Scientist: The target is the lysozyme inhibitor LprI N-terminal domain-containing protein from Rhizobium.

Target sequence: MNYLRGGALFTLAVLLSSFFTSTGHVKAAGFDCRYAKSHVEKLICANPELSRFDSQLKDLFVTVQNETSGHDGETGALIDPIGDEQRQWRETVRDRCPDVSCLRKAYTARIREVKEKWSDSLQ

Starting minibinder: MTLEEMRREAEAIAELLERYQTGISKLTPEEVEERLEEFERKQGFLRAARAAGQGGTPEQEALRAAVRRAIRLNIGYKIRLEEARKRLAQ

In silico complex, binder last:
């Protein structure tokens, strides 16, 4: 009796628990926090809201980059406009923030900007 | 416009843009700007056609597929035009 109910119920619970075990700690942010070196990266990794924003921005970035990067058909040169924008934003906005309040504003503004400018690539 | 007319127009846009994949280097700065304005008009149409194609009928699905392809090509062409504009501004 317990064997029939216990087997099915516990098997599902154990399997579900095993499947819900995280594969790593990097899902909190869009980069691997084990390698966070800068003050800014450490602030992002220590703050769950900032980590969530970073992951959200990463997901938007990858979606847009997949739709927009490529090679010039005549010259063969790599064209990656959102990659260029993200590098510039990181260097000139994100990495210049002194604290969490600045980072929150920087991320929320950048996420809105990507959604607005690149909306056709996100549809 | 009917859904079929919109689908044919989206397909025509995509076919034109496939032919446009070369020749950008021969454009003058004025021609680049004209093509960027042309992009905006095409994109306006494609967004309207995407909205009109919402639904589950085979005709609506065919329209959405044609529009999706045309949007992808139109954005790719715009990006190449913008890169050419930067080079011409040197």
């Amino acid at each position: 009796m317990n064997y029939l109910r216990g087997g099915a119920l516990f098997t599902l619970a154990v399997l579900l628990s095993s499947f819900f075990t995280s594969t790593g700690h990097v899902k909190a942010a869009g980069f691997d926090c084990r390698y966070a070196k800068s003050h800014v990266e450490k602030l992002i990794c220590a703050n769950p809201e900032l980590s969530r924003f970073d992951s959200q921005l990463k997901d938007l970035f990858v979606t847009v980059q997949n739709e927009t990067s490529g090679h010039d058909g005549e010259t063969g040169a790599l064209i990656d406009p959102i990659g260029d924008e993200q590098r510039q934003w990181r260097e000139t906005v994100r990495d210049r923030c002194p604290d969490v309040s600045c980072l929150r504003k920087a991320y929320t503004a950048r996420i809105r900007e990507v959604k607005e400018k690149w909306s056709d690539s996100l549809q | 416009m009917t859904l079929e007319e919109m689908r044919r127009e989206a397909e025509a846009i995509a076919e034109l843009l496939e032919r446009y994949q070369t020749g950008i280097s021969k454009l003058t700065p004025e021609e680049v700007e004209e093509r960027l304005e042309e992009f905006e008009r095409k994109q306006g149409f494609l967004r309207a056609a995407r909205a009109a194609g919402q639904g589950g009928t085979p005709e609506q699905e065919a329209l959405r597929a044609a529009v999706r392809r045309a949007i992808r090509l139109n954005i790719g062409y715009k990006i190449r035009l913008e890169e050419a504009r930067k080079r011409l501004a040197q």

Colleague: All structures and binding outcomes here are predictions, with no experimental measurements behind them.

Scientist: Binder G44, in helix 2, has no steady target contact. How does G44→A change affinity?

Colleague: It probably leaves it unchanged. Alanine makes no lasting contact either, and the starting sequence remains the working design.

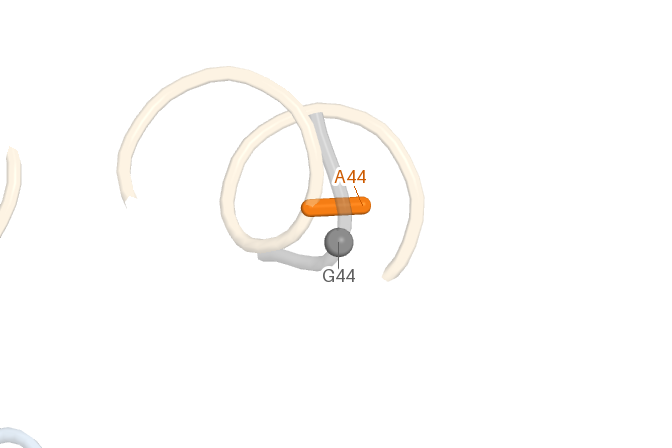
G44→A, with no target residue near enough to draw; close-ups show old side chains in gray, new ones in orange and target residues in blue. Here and below, any dashes link polar atoms that lie close in one sampled model; the text counts only contacts that most of the models share.

Scientist: Binder R80, in helix 3, rests against target I79. Would an R80→L variant beat the working design?

Colleague: Probably not; it would fall short. It has no reliable modelled placement, so the cause is uncertain, though arginine's reach or charge may matter.

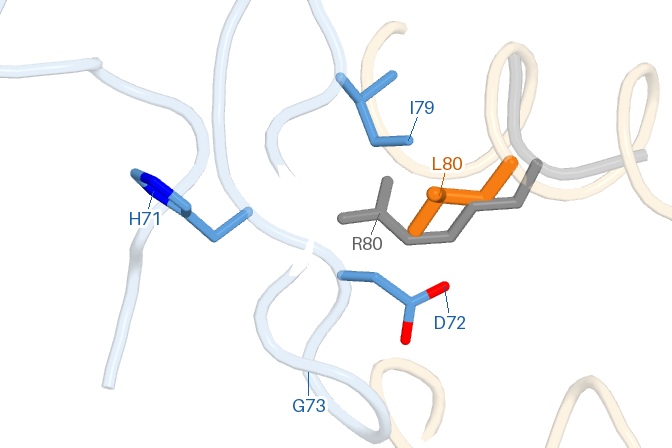
R80→L beside target H71, D72, G73 and I79.

Scientist: Does E83→L, at a helix 3 position without steady contact, raise, lower or preserve binding?

Colleague: It raises predicted binding and is kept. Leucine just grazes target I79, a hydrophobic neighbor that presumably suits it better than charged glutamate.

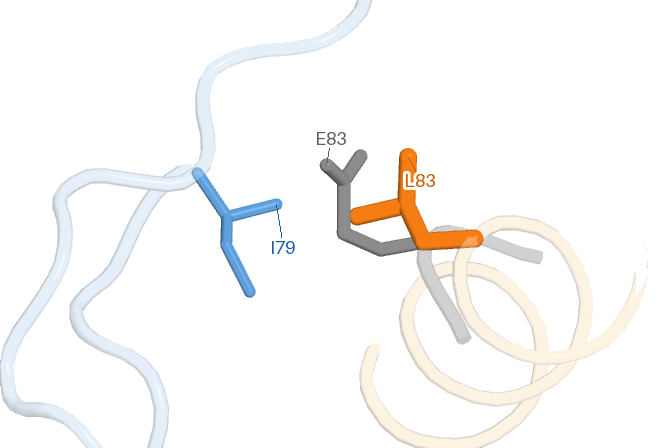
E83→L near target I79.

Scientist: Binder Q43, in helix 2, hydrogen-bonds to target D120, while G76, in helix 3, holds no contact. Which direction does binding move with Q43→M + G76→F?

Colleague: Sharply upward in the prediction, and both swaps join the working design. Methionine lies against D120, and phenylalanine covers target G70, H71 and I79. The ring plausibly fills space that glycine left empty, but neither swap is isolated.

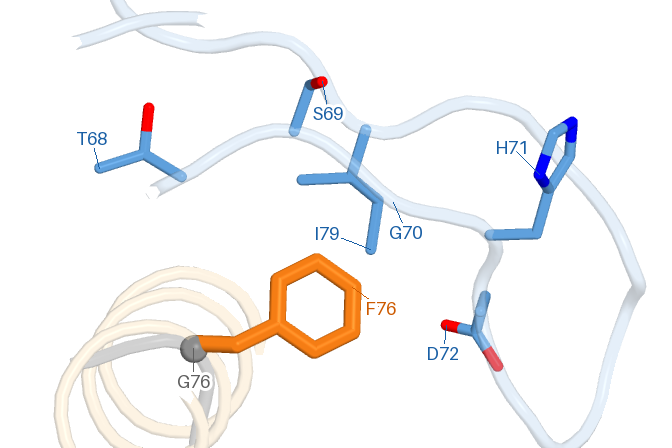
G76→F among target T68, G70, H71 and I79.

Scientist: Consider R50→F + I75→R. Binder R50, in helix 2, salt-bridges target D120, hydrogen-bonds to its backbone and leans on Q123. Binder I75, in helix 3, also meets D120. What happens?

Colleague: Predicted binding drops steeply, with no dependable docking arrangement. Phenylalanine cannot supply arginine's polar bonds, and arginine may crowd position 75. Either could be responsible.

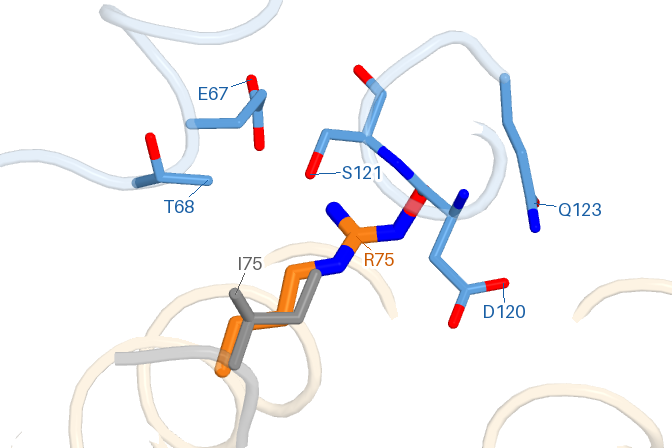
I75→R near target E67, T68, D120 and S121.

Scientist: Binder L83 now sits against target I79. How does L83→V change affinity?

Colleague: It probably lowers it. Valine loses the contact, likely because it is too short, so we keep leucine.

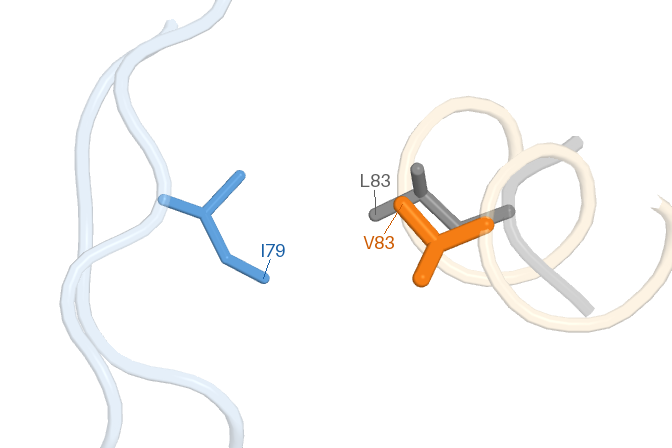
L83→V near target I79.

Scientist: The backbone of binder loop residue I24 hydrogen-bonds to target E74. Binder I71, in helix 3, brushes D120, and F76 covers target G70, H71 and I79. Would I24→W + I71→L + F76→H beat the working design?

Colleague: Probably not; it would fall far short. Tryptophan only skims target D72 and E74, and leucine loses D120. Histidine shifts to target T68, hydrogen-bonding to the backbone there and at E67. Binder R80 trades a salt bridge with target D72 for a hydrogen bond to H71's backbone. The new polar bonds apparently cannot offset the losses.

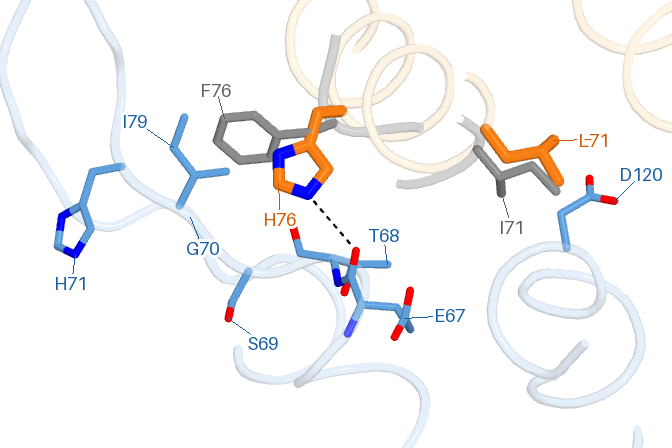
F76→H + I71→L with target E67, T68, G70, H71, I79 and D120.

Scientist: Does I24→L alone, at that backbone link to target E74, raise, lower or preserve binding?

Colleague: It preserves predicted binding. The hydrogen bond survives, understandably, since it uses the binder's main chain. Isoleucine stays.

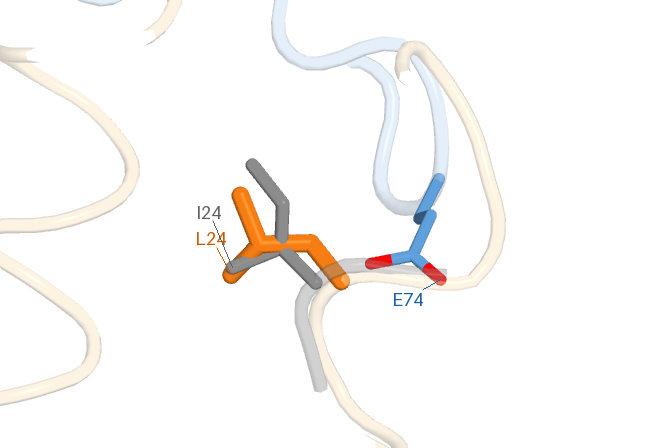
I24→L beside target E74.

Scientist: With binder I24 still bonded to target E74, and F76 on target G70, H71 and I79, which direction does binding move with I24→R + F76→M?

Colleague: Steeply downward, as modelled. Arginine hardly reaches E74 despite its opposite charge, and methionine moves to target T68 and S69. Binder T22 and G23 lose E74, and R80 loses target I79. Either swap could have unsettled the fit.

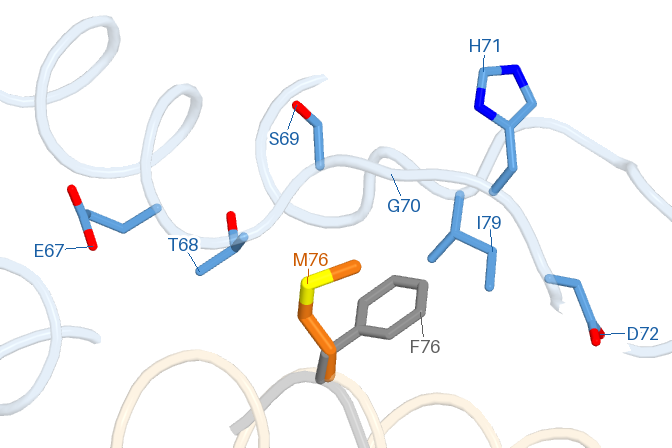
F76→M among target T68, S69, G70, H71 and I79.

Scientist: Consider Q21→Y + R50→Y. Binder loop residue Q21 grazes target G73 and E74, while R50 holds D120 and Q123. What follows?

Colleague: Expected binding falls heavily, and the placement becomes uncertain. Tyrosine cannot replace the salt bridge to D120, a plausible cause, though the loop swap may contribute.

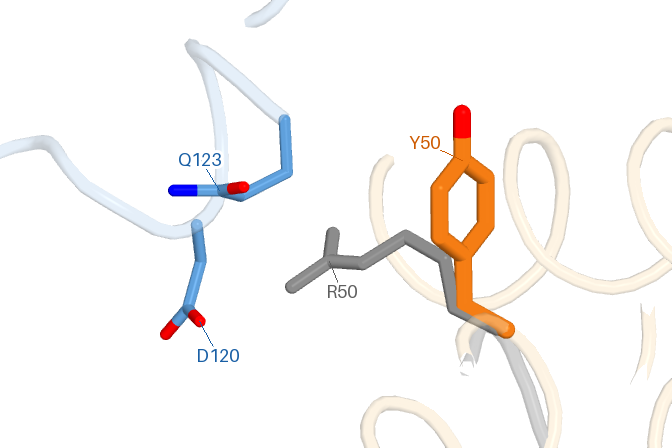
R50→Y near target D120 and Q123, with the variant laid onto the earlier design's pose.

Scientist: Binder G23 bonds to target E74 through its backbone, and the binder's own I79, in helix 3, contacts target P81 and W118. How does G23→Q + I79→L change affinity?

Colleague: It probably lowers it. Glutamine retains the backbone bond, but leucine keeps only P81. Binder T22 loses E74, while R80 gains contact with target D72. Isoleucine's branching may fit better against W118, although the swaps aren't separated.

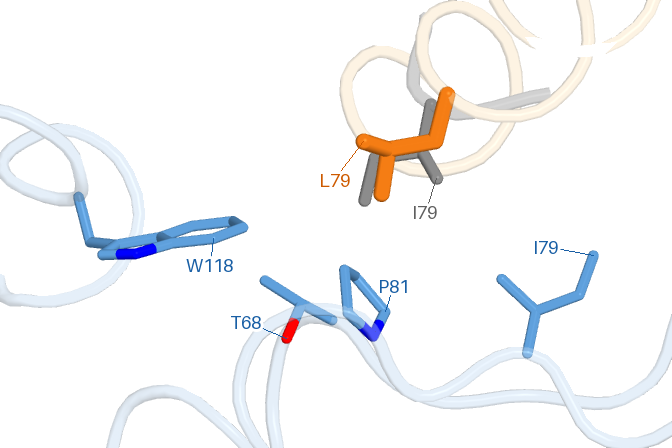
Binder I79→L with target T68, I79, P81 and W118.

Scientist: Binder Y20, in helix 1, and G44 have no steady contacts, while I75 lies against target D120. Would Y20→R + G44→A + I75→V beat the working design?

Colleague: Most likely, yes, and all three carry forward. Arginine and alanine make no steady contact, and valine lightly touches target T68, D120 and S121. Binder R80 now rests on target D72 without the salt bridge. These contacts don't explain the gain. Alanine may stabilize its helix, but it made no clear difference alone.

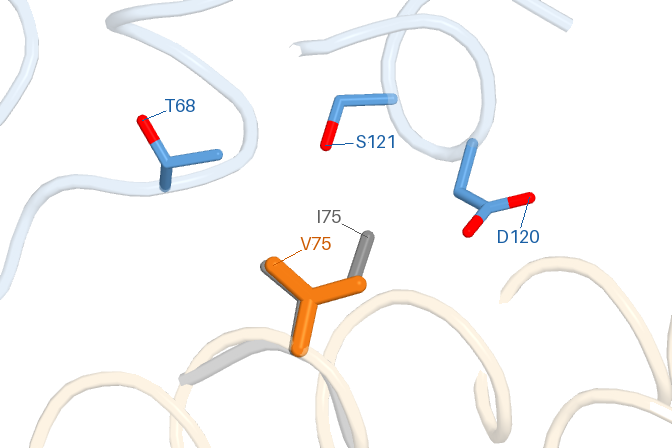
I75→V near target T68, D120 and S121.

Scientist: Binder I24 has its backbone bond to target E74, and R72, in helix 3, lies along target E67 and salt-bridges it. Does I24→V + R72→K raise, lower or preserve binding?

Colleague: It preserves it in the prediction, so the working design stands. Valine keeps the backbone bond, and lysine touches E67 without bridging it. Binder R80 loses target D72. The E67 bridge seems dispensable here, perhaps because lysine retains the positive charge.

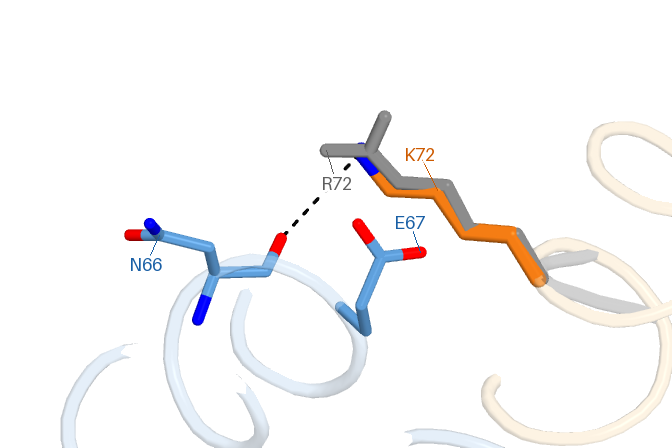
R72→K beside target N66 and E67.

Scientist: Binder loop residue T22 touches target E74, R50 now only brushes D120 and Q123, and binder I79 meets P81 and W118. Which direction does binding move with T22→R + R50→L + I79→V?

Colleague: Far downward, computationally. Arginine keeps E74, leucine holds nothing steadily, and valine exchanges W118 for target T68 while retaining P81. Binder F76 gains T68 and K78 salt-bridges D120, but binder I71 loses D120 and R72 loses its E67 bridge. The interface seems to shift, with no single swap clearly to blame.

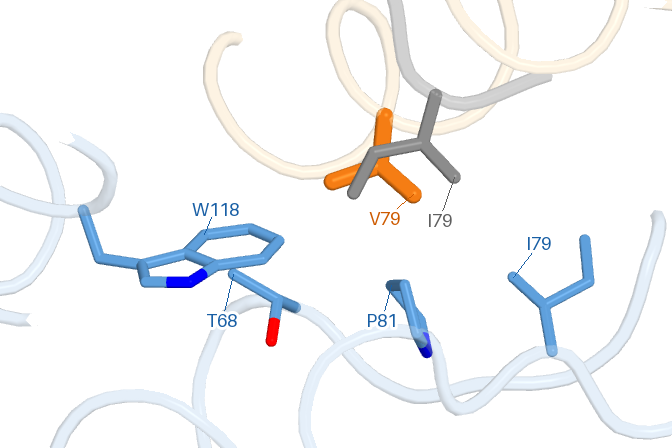
Binder I79→V with target T68, I79, P81 and W118.

Scientist: Consider Q21→A + R72→I + R80→K. Binder Q21 skims target G73 and E74, R72 salt-bridges E67, and R80 lies against target D72 and I79. How does that fare?

Colleague: Predicted binding is much weaker. Alanine grazes only G73, isoleucine touches E67 without a charge to pair with it, and lysine keeps only target I79. Binder F76 moves off target H71 and gains T68. Losing both arginines near acidic residues may hurt, but their shares are unknown.

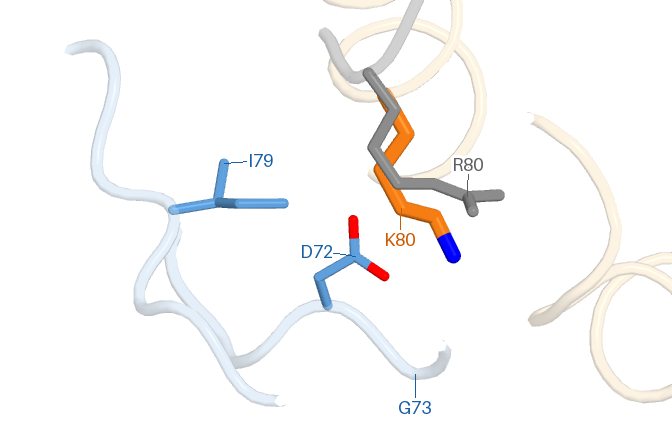
R80→K beside target D72, G73 and I79.

Scientist: Binder L83 still contacts target I79. How does L83→F change affinity?

Colleague: It probably lowers it. Phenylalanine keeps that contact, and binder R80 replaces its packing against target D72 with salt bridges to D72 and E74. The contacts don't explain the decline, though the ring may fit less comfortably than leucine.

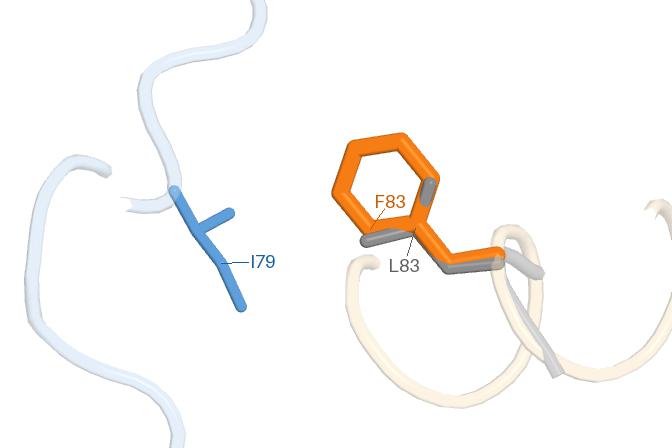
L83→F beside target I79.

Scientist: Which design comes out best overall?

Colleague: The one carrying Y20→R + Q43→M + G44→A + I75→V + G76→F + E83→L. It has a confidently modelled interface and is predicted to bind far better than the start.

Final sequence: MTLEEMRREAEAIAELLERRQTGISKLTPEEVEERLEEFERKMAFLRAARAAGQGGTPEQEALRAAVRRAIRLNVFYKIRLELARKRLAQ

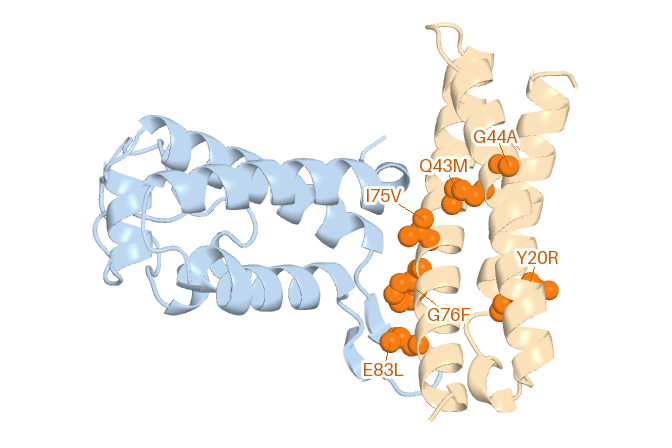
The final complex, with the target in pale blue, the binder in pale orange and side chains that differ from the start as orange spheres.

Scientist: What does this target want from a binder?

Colleague: The predictions favor well-fitted hydrophobic side chains on helix 3. That means phenylalanine at binder 76 against target G70, H71 and I79, isoleucine at binder 79 against P81 and W118, and leucine at 83 against target I79. The preference at 83 is directly isolated, while those at 76 and 79 come from combined swaps.

Around the target's acidic residues, they favor arginine at binder 80 by D72 and a positive side chain at 72 by E67. Target D120 is met by binder M43, I71 and a salt bridge from R47. Binder residues 22 to 25 hold target E74, largely through backbone hydrogen bonds, and position 24 tolerates isoleucine, leucine or valine.

They argue against valine or phenylalanine at 83 and leucine at 80. Replacing R50 or F76, or putting tryptophan or arginine at 24, also looks risky, though always in company with other swaps. Extra salt bridges alone are no assurance of better predicted binding.